# Fitting a nanobody to the Pam3 baseplate plug protein gp18

How does a binder cover a patch of hydrophobic side chains while satisfying the charges and backbone polar groups beside it? That is the problem at this site on the cyanophage baseplate Pam3 plug gp18 domain-containing protein, and the binder is a 121-residue nanobody.

Target sequence, possibly a single domain: MQEIPLNNGASNSHQTFTVKLGDNVLDFALDYISYTDKPAWTMTVSQDGINYITGAMLVPNAEVSKAYRAGLGRFFFVGDEVTIDNLGVDNHLLWVPE

Starting nanobody: DVQLVESGGGLVQAGGSLRLSCAASGFLGRILVMYWGRQAPGKGREWVSDISGSDGTTYYASSVKGRFTISRDNAKNTLYLQMNNLKPEDTALYYCVKIIEDPDGDGVTVWGQGTQVTVSS

The target's strands present nonpolar F76, V78, L94 and V96 alongside polar N61 and charged E63 and R74, while M1 and K66 lie in loop regions. Numbering runs sequentially along each chain, not by an antibody scheme.

Every structure here is predicted, and every verdict on binding is computed from those structures rather than measured. Each trial alters the incumbent, meaning the best design so far.

## 1. T to H at position 109

Binder T109, in CDR3, hydrogen-bonds to the backbone of target N61. Model output for the swap to histidine shows impaired binding to the target. The variant has no reliable placement, so its contacts cannot be read, but the ring may be too large to sit so near the strand. The starting design stays.

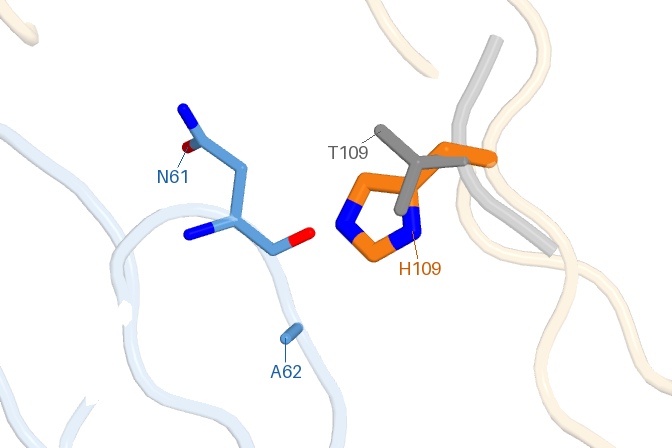
T to H at position 109, with the old side chain gray, the new one orange, and target N61 and A62 blue. The close-ups each come from a single predicted structure, whose polar contacts are dashed; the discussion ignores those that don't recur across predictions.

## 2. G to Q at position 105

The backbone of binder G105, in CDR3, hydrogen-bonds to target R69 and R74. If the swap to glutamine is made, binding is predicted to be poorer. The model cannot dock this variant with confidence. Glycine allows backbone angles that other residues find costly, and the loop may need them.

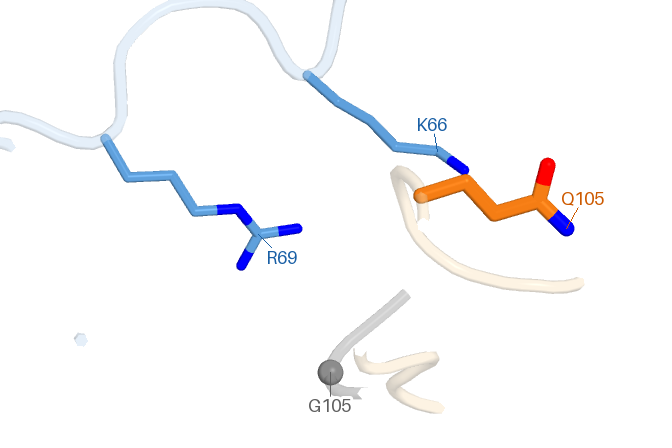
G to Q at position 105, with the variant laid onto the earlier pose near target K66 and R69.

## 3. Y to D at position 59

In CDR2, binder Y59 rests against target M1 and E3 and hydrogen-bonds to the E3 backbone. For the aspartate variant, the modelled interface binds far better, and it becomes the incumbent.

D59 only grazes target M1, and the nanobody shifts. Binder V33 reaches target V96, binder Y35 leaves target N61 and V78 for M1 and L94, and binder W47 parts from target H92. The tyrosine, for all its contacts, may have held the nanobody in a less favorable position.

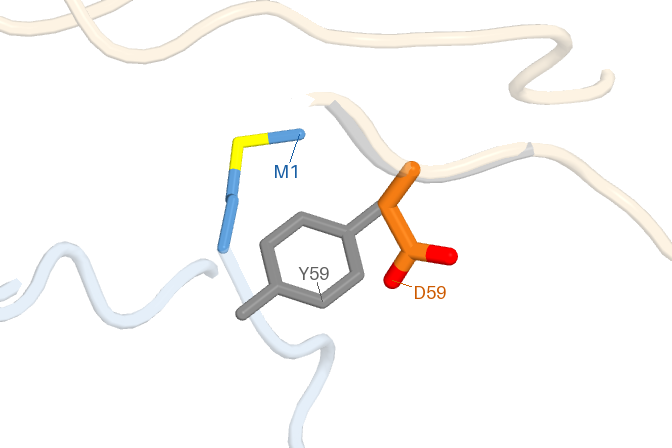
Y to D at position 59 beside target M1, with the old binder laid onto the new pose.

## 4. D to L at position 106

In the new incumbent, CDR3 residue D106 forms a salt bridge with target K66. Swapping it for leucine has essentially no effect on predicted binding. L106 finds no lasting partner, and binder W111 loses its contact with target N61. The bridge seems to be worth little, as is common where water competes for the charges. D106 stays.

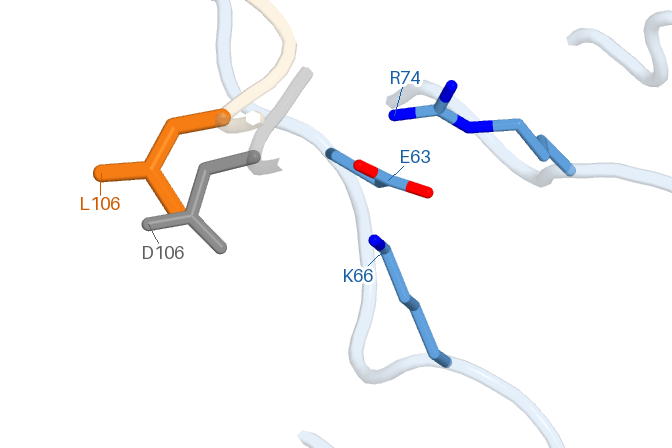
D to L at position 106, with target E63, K66 and R74.

## 5. L to I at position 28 and D to Y at position 59

Binder L28, in CDR1, has no regular contact with the target, while D59 brushes target M1. By the model's reckoning, the double variant is a weaker binder than the incumbent.

I28 is likewise unengaged. Y59 lies against target M1, E3 and L94 and recovers its backbone hydrogen bond. The pose shifts, returning binder Y35 to target N61 and V78, and binder V33 from target V96 to F76. This reversal points to the tyrosine, although the swap at 28 is not tested alone. Neither is kept.

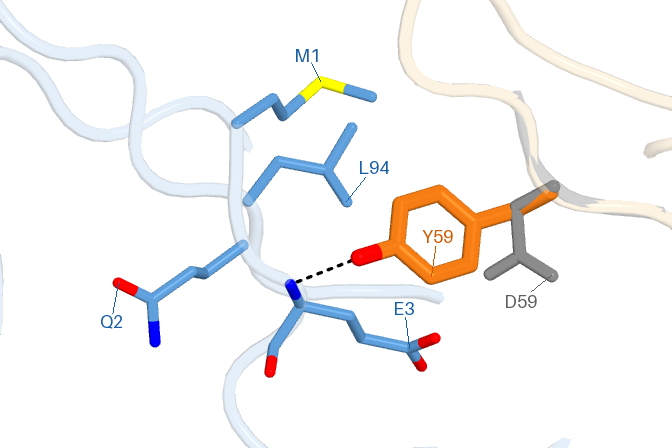
D to Y at position 59 with target M1, Q2, E3 and L94, the old binder laid onto the new pose.

## 6. T to A at position 109

Binder T109 now leans on target N61 without its original hydrogen bond. Computed affinity following the swap to alanine turns out higher, and A109 is carried forward.

A109 touches target N61 and V78 and makes a backbone-to-backbone hydrogen bond with N61. Binder G107 gains a similar bond with target E63. Trimming the branched side chain probably lets CDR3 come close enough to pair with the target strand, which also fits the histidine result.

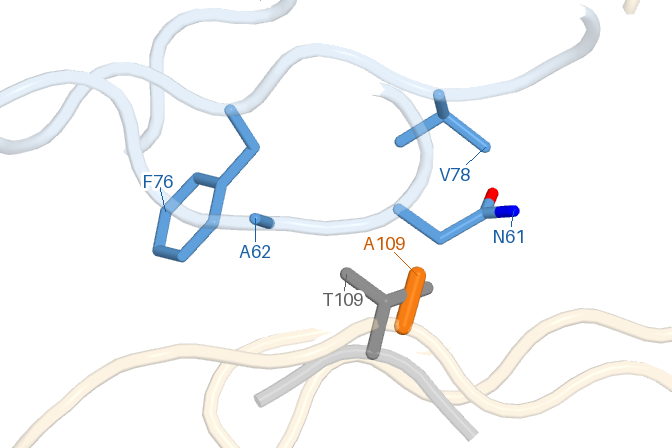
T to A at position 109, with target N61, A62, F76 and V78.

## 7. M to E at position 34 and D to E at position 59

Binder M34, in CDR1, makes no steady contact, and D59 still only skims target M1. Model output for the pair shows improved binding, so both glutamates join the incumbent.

E34 stays out of contact, whereas E59 hydrogen-bonds to the backbone of target M1. The extra methylene plausibly supplies the reach, but an indirect contribution from E34 cannot be excluded.

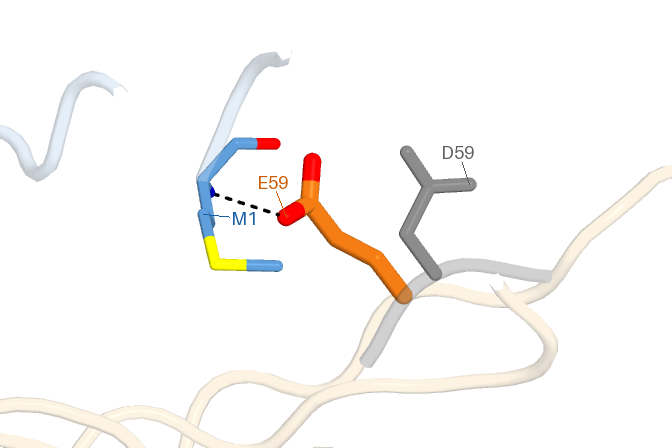
D to E at position 59, with target M1.

## 8. G to I at position 105

The backbone of binder G105 now hydrogen-bonds to target K66. If isoleucine is put here, binding is expected to be poorer. I105 holds no lasting contact, and binder D106 ends up near the like charge of target E63. A branched residue may reshape the loop, trading a hydrogen bond for repulsion. The glycine stays.

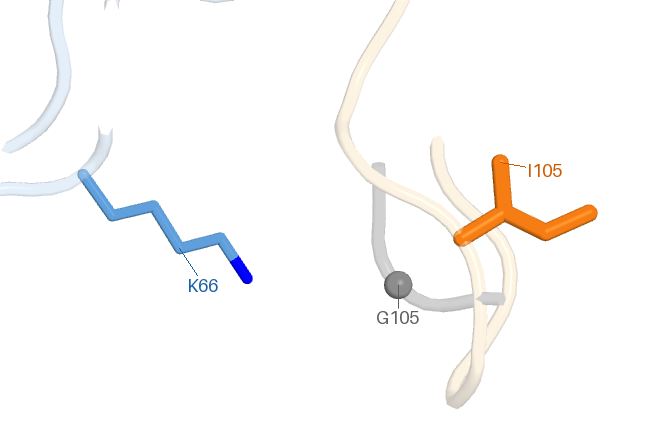
G to I at position 105, with target K66.

## 9. D to Q at position 106

In this incumbent, binder D106 makes only glancing contact with target E63. For the glutamine variant, the predicted interface binds about the same. Q106 just brushes target K66. As with leucine, removing the charge seems to matter little, and the swap is not adopted.

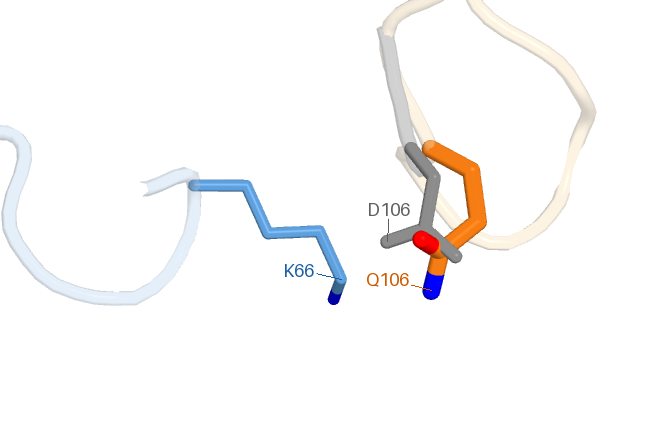
D to Q at position 106, with target K66.

## 10. V to M at position 33

Binder V33, in CDR1, sits against target M1 and V96. The swap to methionine has no clear effect on modelled binding. M33 touches the same residues, suggesting that valine already covers the useful nonpolar surface. V33 remains.

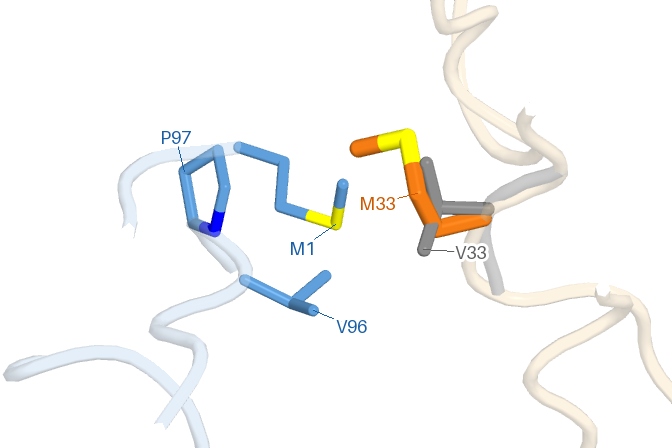
V to M at position 33, with target M1, V96 and P97.

## 11. R to E at position 30 and G to L at position 107

Binder R30, in CDR1, lies near the like charge of target R74, while binder G107 hydrogen-bonds through its backbone to target E63. By the model's reckoning, this variant is a far weaker binder than the incumbent.

No trustworthy pose emerges. Reversing the charge looks helpful on paper, and leucine may disturb the backbone pairing, but the two effects cannot be separated. Both swaps are dropped.

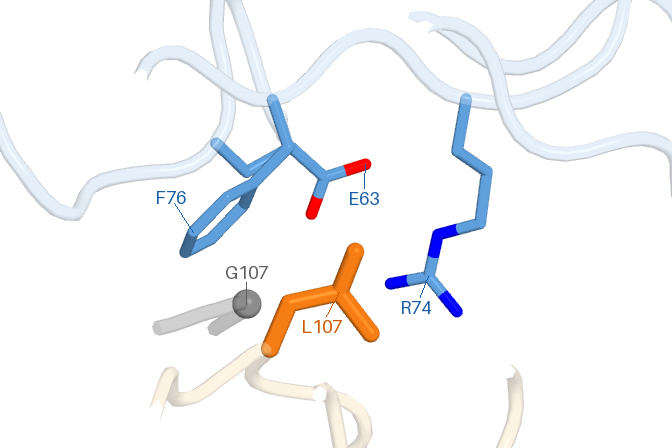
G to L at position 107, with target E63, R74 and F76.

## 12. E to Y at position 59 and A to T at position 109

Both swaps restore starting residues. Binder E59 bonds to the backbone of target M1, and binder A109 pairs with target N61 and touches V78. Predicted affinity following these swaps turns out far lower, so the incumbent stands.

Y59 again contacts target M1 and E3. T109 hydrogen-bonds to the target N61 backbone, but the main-chain pairing is gone. The pose shifts, taking binder V33 and Y35 off target M1. Both reversions probably contribute, given trials 3 and 6, and E34 does not make up for them.

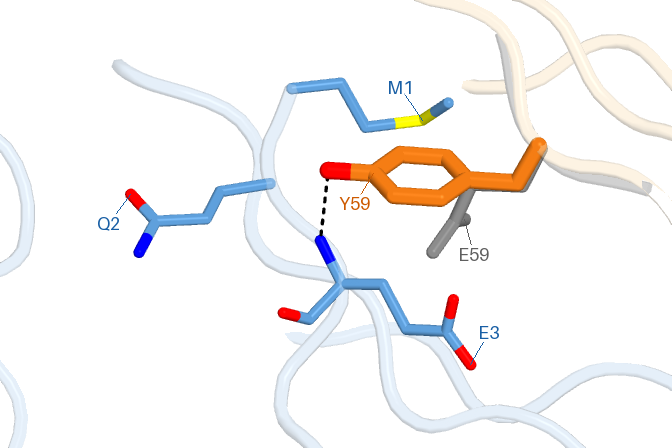
E to Y at position 59 with target M1, Q2 and E3, the old binder laid onto the new pose.

## 13. R to H at position 30 and G to F at position 107

Binder R30 sits close to target R74, and binder G107 is paired with target E63. Model output for these swaps shows impaired binding, and neither is kept.

H30 has no steady partner, while F107 lies on target R74 and F76 without the bonds to E63. Binder L32, R45 and D106 gain contacts with target V96, H92 and K66 respectively, but binder E101 loses its salt bridge to target R74. The added contacts may not repay the lost polar bonds, though neither swap can be blamed alone.

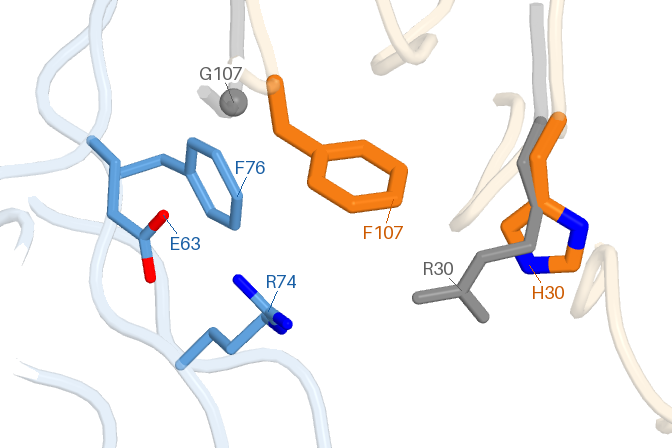
G to F at position 107 and R to H at position 30, with target E63, R74 and F76.

## 14. D to E at position 50

Binder D50, in CDR2, rests against target M1. If it is lengthened to glutamate, predicted binding is comparable. E50 hydrogen-bonds to the M1 backbone while binder E59 loses that bond, and binder D106 gains a salt bridge with target K66. One glutamate apparently takes over the other's job. D50 stays.

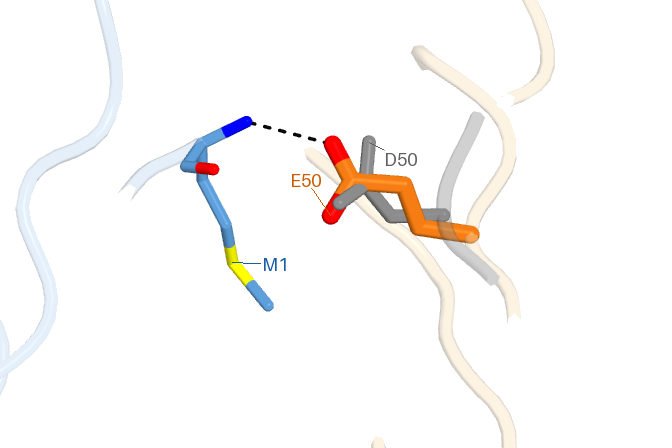
D to E at position 50, with target M1.

## 15. Y to W at position 35 and G to Y at position 107

Binder Y35, in CDR1, contacts target M1 and L94, and binder G107 bonds to target E63. For the double variant, the modelled interface binds much as before, and the incumbent is retained.

W35 keeps those contacts and adds target V78, while Y107 gives up E63 for target R74 and F76. Binder L32 reaches target V96, and binder D106 bridges to target K66. Target R74 loses both its salt bridge with binder E101 and its unfavorable closeness to binder R30. Gains and losses may cancel, so glycine at 107 is not indispensable in every setting.

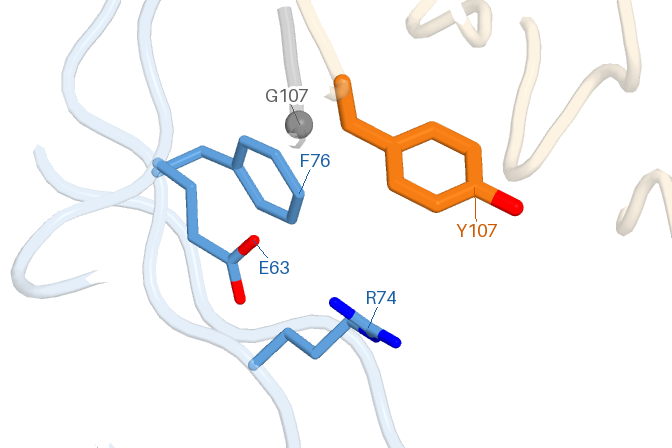
G to Y at position 107, with target E63, R74 and F76.

## 16. G to A at position 105

Alanine adds only a methyl group to binder G105, whose backbone bonds to target K66. The swap weakens predicted binding and is discarded. As with isoleucine, the bond disappears and binder D106 approaches target E63. That so small a change repeats the pattern suggests the loop depends on glycine's backbone freedom.

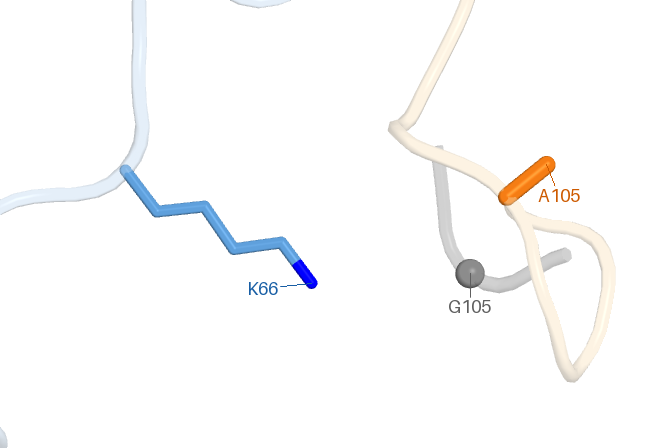
G to A at position 105, with target K66.

## 17. I to W at position 99

Binder I99, in CDR3, presses against target F76. By the model's reckoning, the tryptophan variant is a far weaker binder than the incumbent. It cannot be placed confidently, so there are no new contacts to inspect. A rigid indole probably overfills the space that isoleucine occupies, and I99 stays.

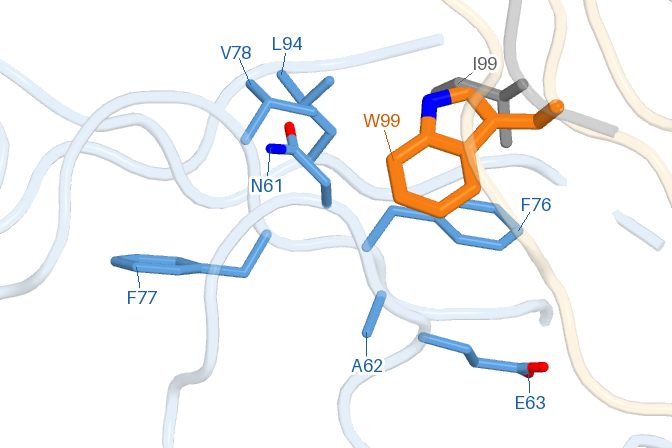
I to W at position 99, with target residues including N61, E63, F76, V78 and L94.

## 18. I to F at position 99 and G to N at position 107

Binder I99 meets target F76, and binder G107 pairs with target E63. Computed affinity following the two swaps turns out far lower, again with no dependable pose. Crowding by an aromatic ring at 99 would agree with the tryptophan result, but asparagine may also upset the loop. Neither swap is kept.

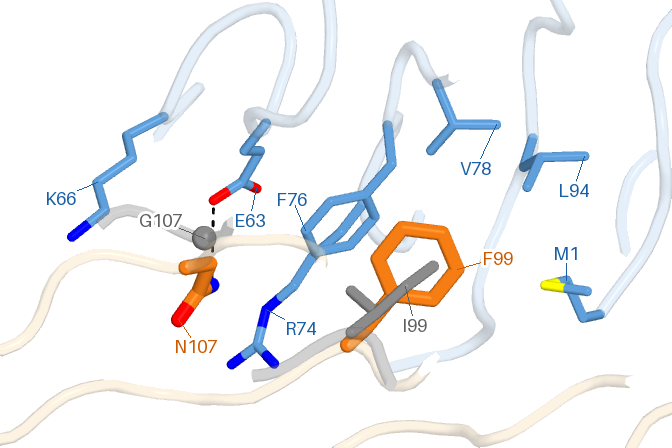
I to F at position 99 and G to N at position 107, with target residues including E63, R74, F76 and V78.

## The best design and what this target wants

The best design is the incumbent from trial 7: DVQLVESGGGLVQAGGSLRLSCAASGFLGRILVEYWGRQAPGKGREWVSDISGSDGTTEYASSVKGRFTISRDNAKNTLYLQMNNLKPEDTALYYCVKIIEDPDGDGVAVWGQGTQVTVSS

It carries M to E at position 34, Y to E at position 59 and T to A at position 109. It is predicted to bind far better than the starting nanobody, although confidence in its modelled interface is only moderate.

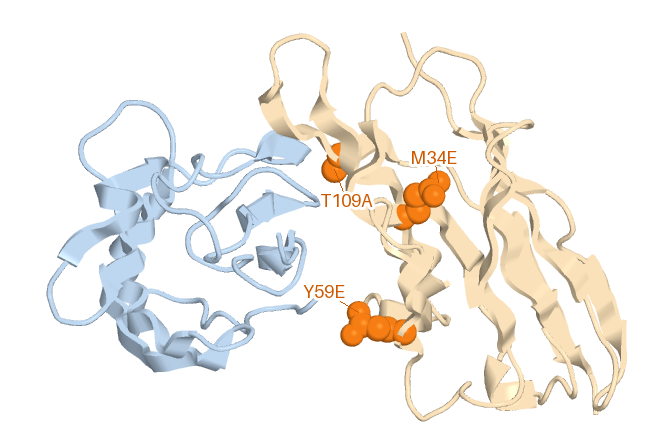
The final complex, with the target pale blue, the binder pale orange and the side chains that differ from the start as orange spheres.

The predictions favor a CDR3 that lies close along the target strand, with binder A109 and G107 pairing backbone to backbone with target N61 and E63. They prefer alanine to threonine at 109, glycine at 105, and aliphatic isoleucine at 99 against target F76. Nearby, binder E101 bridges to target R74, and binder W111 meets target N61, V78 and G79, though neither binder residue is varied here.

In CDR1, binder L32, V33 and Y35 cover target F76, M1, V96 and L94 with nonpolar surface, and methionine serves about as well as valine at 33. In CDR2, the predictions favor an acidic residue smaller than tyrosine at 59, with glutamate able to reach the target M1 backbone. Binder position 50 accepts either acid, and 106 does not need its charge.

The changes to avoid in the binder, on these predictions, are tyrosine at 59, a side chain at 105, added bulk at 109 and an aromatic ring at 99. Glycine is the safer choice at 107, although it is only ever replaced alongside another swap, and tyrosine there breaks even when combined with W35.